The target was 50S ribosomal protein L6 from candidate phyla bacteria.

Target sequence: MSRLGKMTVAIPEGVNVTLNGNSIFVKGPKGEITKCFPDRVSVKIEKKGIVVNRNDETKISNMNQGLLRSIINNMVIGVTQGYIKELVLEAREYKAQLDGTSLKLSLGFSNPVIMKAPDGIKFEVIDEKRVTVSGRDKDLVGQIAANIKKLRKWEPYVSKGIKFKGEKLRKKERKTGVGV

Starting minibinder sequence: HDPDDFDFDEFTPSELRELVEALAYMMPAFKSAWEEFLAQGGKPEGAKRVLEEMEEFNALLRELLNQ

Structure prediction before any mutation:
Amino acid sequence: MSRLGKMTVAIPEGVNVTLNGNSIFVKGPKGEITKCFPDRVSVKIEKKGIVVNRNDETKISNMNQGLLRSIINNMVIGVTQGYIKELVLEAREYKAQLDGTSLKLSLGFSNPVIMKAPDGIKFEVIDEKRVTVSGRDKDLVGQIAANIKKLRKWEPYVSKGIKFKGEKLRKKERKTGVGV
Amino acid sequence: HDPDDFDFDEFTPSELRELVEALAYMMPAFKSAWEEFLAQGGKPEGAKRVLEEMEEFNALLRELLNQ
Repeated sequence: MSRLGKMTVAIPEGVNVTLNGNSIFVKGPKGEITKCFPDRVSVKIEKKGIVVNRNDETKISNMNQGLLRSIINNMVIGVTQGYIKELVLEAREYKAQLDGTSLKLSLGFSNPVIMKAPDGIKFEVIDEKRVTVSGRDKDLVGQIAANIKKLRKWEPYVSKGIKFKGEKLRKKERKTGVGV
Repeated sequence: HDPDDFDFDEFTPSELRELVEALAYMMPAFKSAWEEFLAQGGKPEGAKRVLEEMEEFNALLRELLNQ
């Protein structure tokens, strides 16, 4: 298989793709996303897929080509399946609640943190300890989830903080301690 | 040396700045993070550290370049 095959993104049933200058518009069952791309790369819509090309053979153009292909692939997945990120509040005193579409986080600060859901983002709360962030745009979902996590970074010695579900966290071992 | 892993050390500071600017252009959420870094006194020469610290970006780059 040639490198050209690596640069092609298949268009699944139910997805519409349009180009306008340096912008690509992708629409599917879960919504629509528009992204711009730099002049170093170009995009064509062909019979069975989206083809990404570079304008020269420089290292940066090669990187931009592969990066744009991955972004387009994520757009296609986002408008069909969607993206979800789950966070866990690991402390007895931490609580998450929905306030309409906004997320209200009681994290031991003087006042709770209120986080508004941007367009295309949905917050859900489970058992006051689990927060899901979902939406069509992988980049935005990841950024919002990371912003929540940063509010209380993991503290390994006291095992408190906000973490991603399934995240492998470094544990600090006591050399003289055996589990009591 | 893993030929499938992305390695920021293979790029000059100028190339890394171009990468950050391309990412900011293509990824609005990354653009917001980059602008916040700069607003807090970060220098464009710190592009490598910003790229390394963004967990979602690192996963995306590895996925893309190791395909």

All structures and binding outcomes described here were predicted in silico rather than measured.

In the first trial, with the starting design as the template, A22G+M26Q was unfavorable for predicted binding. Both positions lay in the binder's first helix, where A22 grazed target N64 and M26 rested against a hydrophobic patch formed by target P38, L67, L68 and I71. The variant could not be placed reliably on the target. A polar amide may have suited that patch poorly, and glycine may also have loosened the helix.

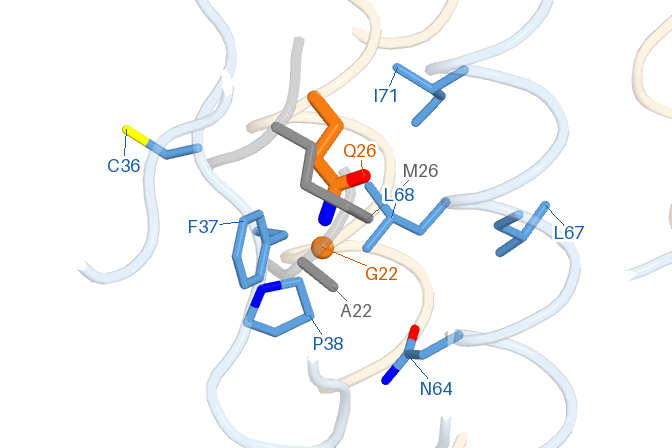
A22G+M26Q is shown with target C36, F37, P38, N64, L67, L68 and I71, with old side chains in gray, new ones in orange and target residues in blue. The close-ups each come from a single predicted structure, whose polar contacts are dashed; the text counts only contacts that most of the models share.

The next variant, L19V+M26V, had lower predicted affinity than the template. Binder L19, also in the first helix, had leaned on target M63. No dependable binding geometry emerged, although both positions stayed hydrophobic. Valine is short and β-branched, so it may have offered too little reach or too little support for the helix.

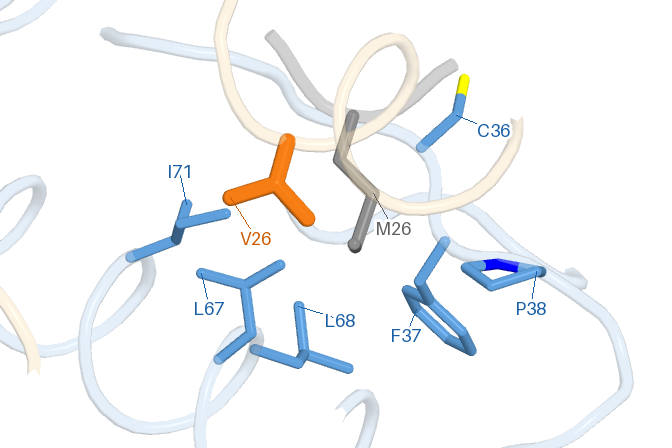
M26V, laid onto the template's pose, is shown with target P38, L67, L68 and I71.

Y25M+E56R was modelled as a compromised binder. In the template, Y25 of the first helix lay against target C36, F37 and P38, while E56 of the third helix only brushed target K138 and G142. The new contacts could not be assigned. Loss of the aromatic ring and the placement of a positive charge near target K138 were both possible causes.

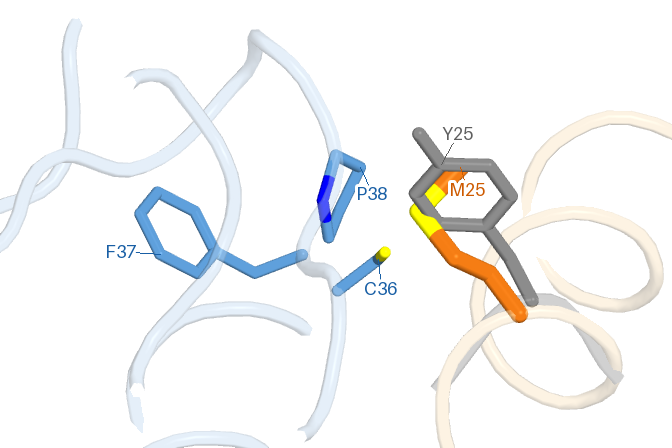
Y25M is shown beside target C36, F37 and P38.

Introducing M26V+E56H was predicted to weaken binding to the target. The pair shortened the side chain facing target P38, L67, L68 and I71 and removed an acid near target K138, and the resulting pose was uncertain. The recurrence of M26V in a weaker variant suggested that the patch needed a longer side chain, although valine was never tested alone.

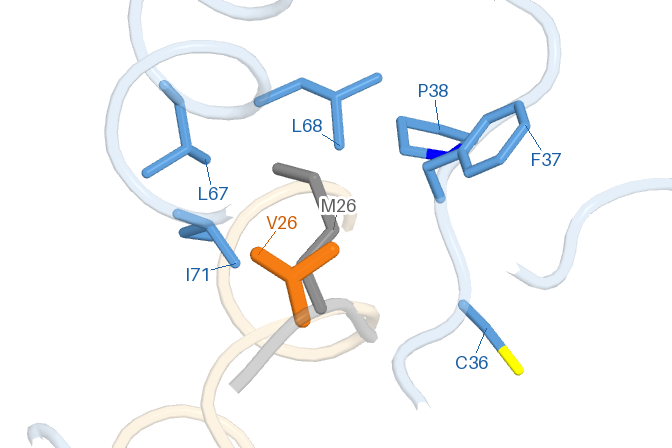
M26V is shown among target F37, P38, L67, L68 and I71.

For E10D+E18F, the computed outcome was a loss in target engagement. The backbone of binder loop residue E10 had formed a hydrogen bond with target K59, and E18 in the first helix had formed a salt bridge with target R40. Aspartate could in principle keep a backbone bond, whereas phenylalanine could not keep the charge pair. Position 18 was therefore the likelier cause, but no reliable complex was available to confirm this.

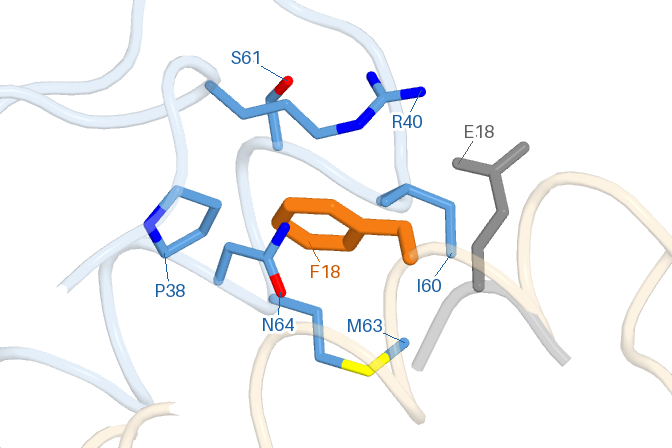
E18F, laid onto the template's pose, is shown with target R40, I60, M63 and N64.

A22Y+L23K was predicted to be unfavorable for binding. In the first helix, the small A22 had sat close to target N64, and L23 had made a hydrophobic contact with target L67. The variant's placement was unresolved. Tyrosine may have crowded a tight space, and lysine may have set an unpaired charge against a nonpolar surface.

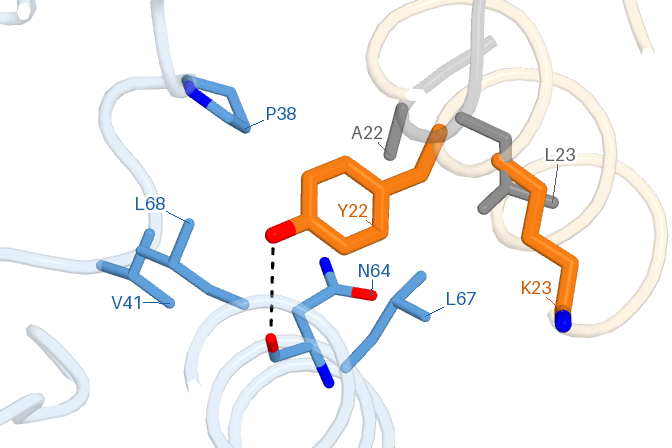
A22Y+L23K is shown with target P38, V41, N64, L67 and L68.

Variant F11Q+F57Q had far higher predicted affinity and became the new template. Binder loop residue F11 had rested on target K59 and M63, whereas Q11 formed a hydrogen bond with K59. In the third helix, F57 had lacked a stable target contact, while Q57 lightly touched target G142, Q143, A146 and K150.

The binder also shifted on the target. Its N58 gained a hydrogen bond to the backbone of target D139 and packed against target G142, its A59 formed a backbone-to-backbone hydrogen bond with that glycine, and its M27 left target I71. The gain may have come as much from this repositioning as from the glutamines' own contacts, and neither substitution could be credited separately.

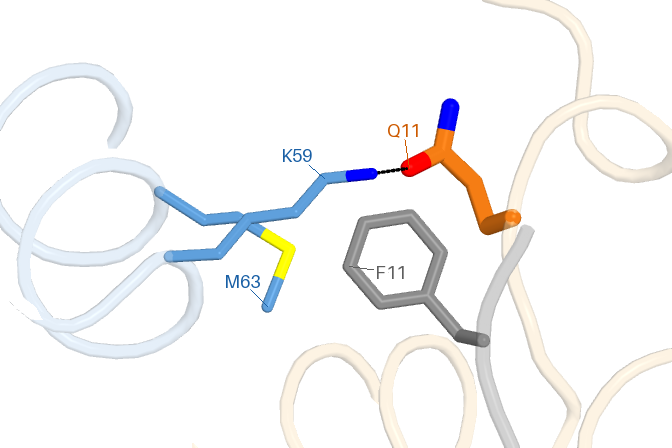
F11Q is shown beside target K59 and M63.

M26I+N58H+E63D behaved in the predictions as a poorer binder than this template. Binder I26 retained target P38, L67 and I71 but no longer reached L68. In the loop before the fourth helix, H58 kept the hydrogen bond to the backbone of target D139 but lost the one N58 had made to its side chain. Within that helix, D63 lost the salt bridge between E63 and target K138, probably because aspartate is a methylene shorter. Each substitution thus gave up an interaction, which a new contact between binder E15 and target I60 apparently did not offset.

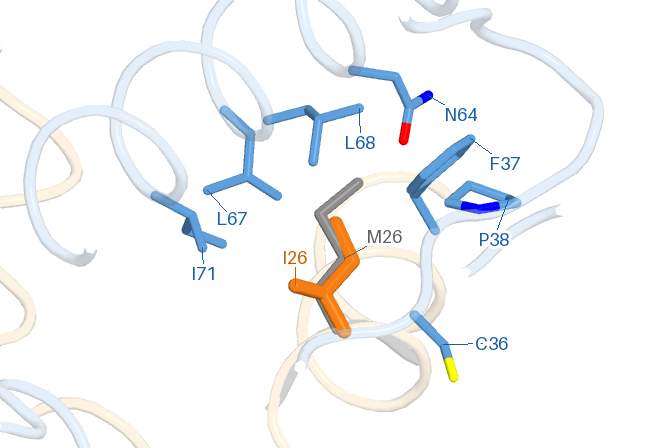
M26I is shown among target P38, N64, L67, L68 and I71.

L19K+M27F was expected to weaken binding severely. In the template, L19 lay against target M63 and loop residue M27 against target D139, but the variant adopted no trustworthy pose. Lysine may have been costly to bury against a methionine, and a rigid phenyl ring may have fitted poorly beside the target's aspartate.

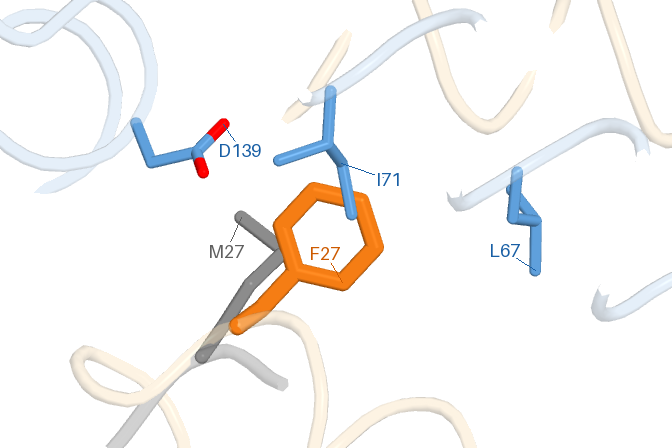
M27F is shown with target L67, I71 and D139.

The predicted result of L19I+Y25L+E63Q was a loss in engagement. Binder I19 still met target M63, and L25 still met target C36, F37 and P38, while binder E15 and M27 gained contacts with target I60 and I71, respectively. The clearest deficit was at binder position 63, where neutral glutamine made only a glancing contact with target K138 in place of the salt bridge. Together with E63D, this suggested that both charge and length mattered there, although neither substitution was isolated.

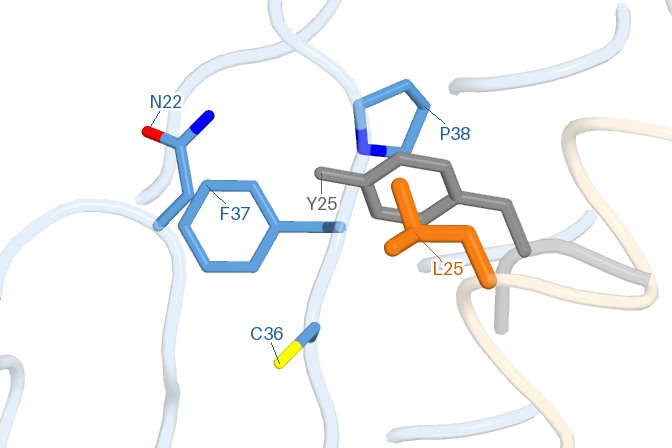
Y25L is shown beside target N22, C36, F37 and P38.

Y25M+A29S was favorable for predicted binding and was carried forward. Binder M25 covered target C36, F37 and P38, as tyrosine had. In the second helix, A29 had only skimmed target D139 and Q143, whereas S29 formed a hydrogen bond with the former and packed against the latter. Binder F6, E15 and M26 gained contacts with target M63, I60 and F37, respectively, while binder L60 withdrew from target K85, V141 and G142.

A small hydroxyl group suits a nearby carboxylate, making serine a plausible but unproven contributor. Y25M had earlier appeared in a weaker variant, so that outcome may have reflected E56R or the different template.

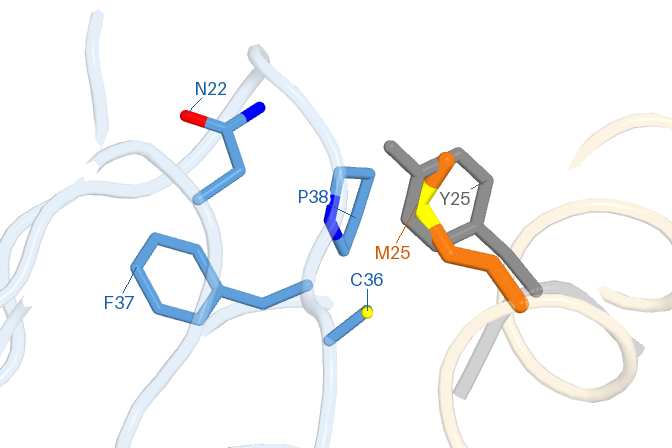
Y25M is shown with target N22, C36, F37 and P38.

Against the updated template, M26W+L64V had far lower computed affinity. Binder W26 kept methionine's hydrophobic partners, reached target N64, and added hydrogen bonds with target K35 and the backbone of C36. In the fourth helix, L64 had packed against target S70 and I71, whereas V64 bonded to S70 through its backbone and leaned on target K138. Binder S29 gained a backbone bond to target D139, but binder M25 lost target C36 and binder N58 lost target Q143. The contacts did not readily explain so large a decline, though the bulky indole may have displaced its neighbors.

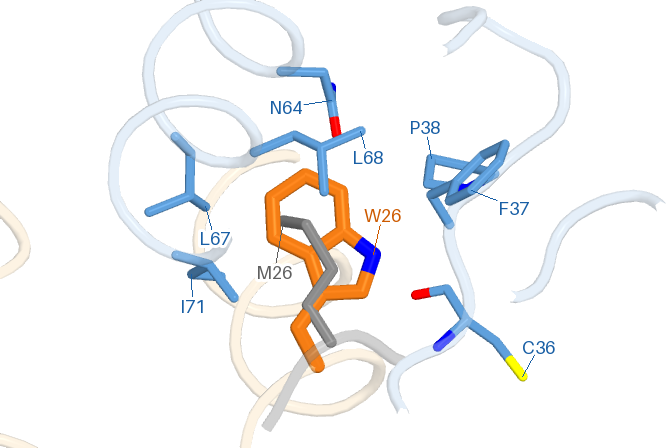
M26W is shown among target C36, F37, P38, N64, L67, L68 and I71.

Q11F+M25K was modelled as a severely compromised binder. Returning phenylalanine to position 11 exchanged the hydrogen bond with target K59 for packing against K59 and I60, and binder K25 kept target C36 but lost F37 and P38. The salt bridge to target K59 passed from binder E15 to E10, and binder E18 and M26 lost contact with target I60 and F37, respectively. Since tyrosine, leucine and methionine at position 25 had all covered target F37 and P38, lysine's charge probably suited that surface poorly, although the reversion may also have contributed.

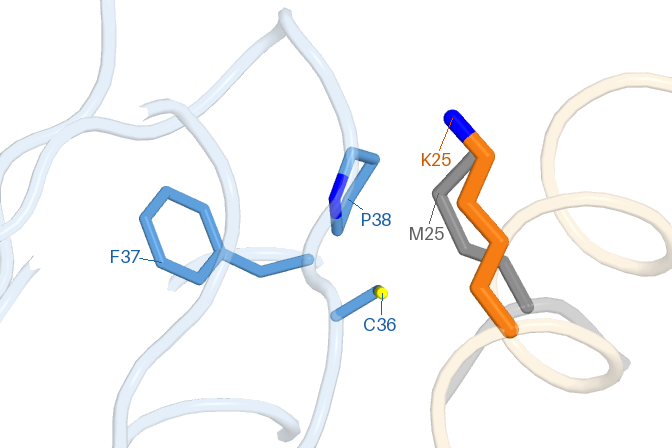
M25K is shown beside target C36, F37 and P38.

E10A+F30L+E55Y was predicted to strengthen binding greatly, and this variant became the template. Binder A10 kept the backbone hydrogen bond to target K59, which did not require the glutamate side chain. In the second helix, L30 brushed target D139 where F30 had made no lasting contact, and position 55 in the third helix had no stable target partner before or after.

Elsewhere, binder A22 gained target P38, binder P28 gained target D137, and the backbone of binder M26 bonded to target K35. In exchange, M26 lost target F37 and P38, and binder E15 lost target I60. These modest changes did not account for the size of the gain. Removing two negative charges or altering the binder's internal packing may have played a part.

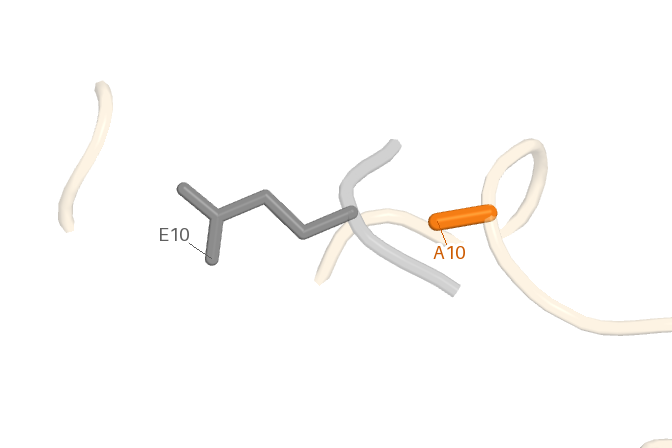
E10A is shown with no target residue close enough to be drawn.

For L19F+M25R, the computed outcome was a large loss in engagement. Binder F19 spread beyond target M63 to I60, N64 and L67, while R25 only skirted target N22 and the C36, F37 and P38 surface that methionine had covered. Binder Q11 and E15 lost their polar bonds to target K59, and binder E18 left target I60. Arginine, like lysine, appeared ill suited to position 25, and the larger ring at position 19 may have disturbed the nearby polar contacts.

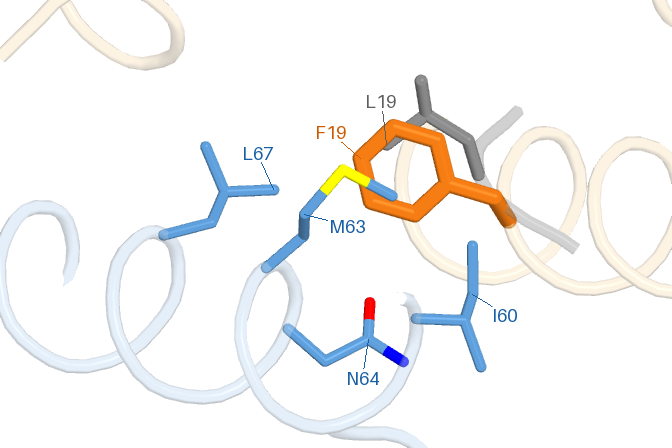
L19F is shown with target I60, M63, N64 and L67.

M27R+L64M was strongly unfavorable for predicted binding. Binder R27 kept the contact with target D139, added a salt bridge to it and reached target I71, while binder M64 extended from target L67 to S70 and I71. Binder M26 gained target P38 and L67 but lost its backbone bond to K35, and binder P28 lost target D137 and D139. The added contacts gave little sign of the decline, which may have reflected the cost of burying arginine or of moving the adjacent proline.

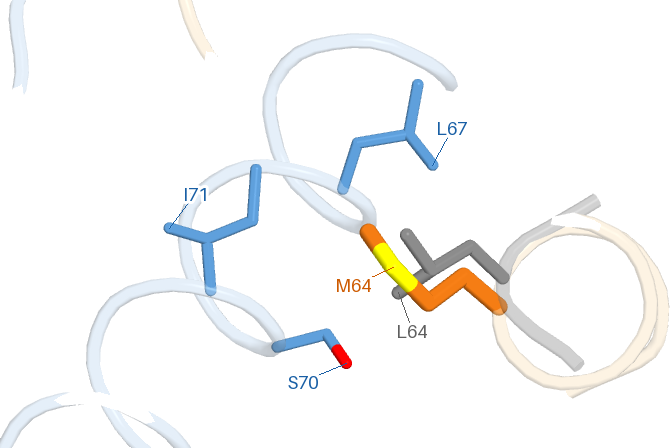
L64M is shown beside target L67, S70 and I71.

The best design of the series carried E10A+F11Q+Y25M+A29S+F30L+E55Y+F57Q. It was predicted to bind far better than the starting design, and its interface was modelled with confidence.

Final minibinder sequence: HDPDDFDFDAQTPSELRELVEALAMMMPSLKSAWEEFLAQGGKPEGAKRVLEEMYEQNALLRELLNQ

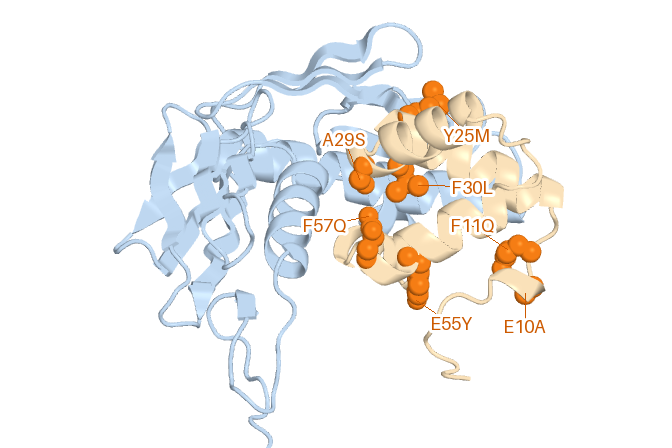
The whole final complex is shown with the target in pale blue, the binder in pale orange and the side chains that differ from the start as orange spheres.

Because substitutions were always tested in groups, the preferences of individual positions remained inferences. The predictions favored an uncharged, hydrophobic face on the binder's first helix, with L19 against target M63, a small A22 against target P38, L23 against target L67, M25 across target C36, F37 and P38, and a long, flexible M26 reaching target L68 and I71. Binder M27 and P28 extended the packing toward target D139, and binder L64 added to the cover over target L67.

Around this core, the predictions favored polar side chains of suitable reach. Binder Q11 and E15 paired with target K59, E18 with target R40, S29 and N58 with target D139, Q57 with target K150, E63 with target K138, and Q67 with target G66 and S70. Binder position 10 engaged the target through its backbone, and alanine sufficed there.

The predictions disfavored variants with a positive charge at binder positions 19, 23, 25 or 27, a polar, β-branched or very bulky residue at position 26, or no glutamate at position 18 or 63. They also gave no reward for added contact alone, since variants with larger side chains at positions 19, 26 or 27 touched more of the target at those sites yet lost neighboring interactions and had far weaker predicted binding.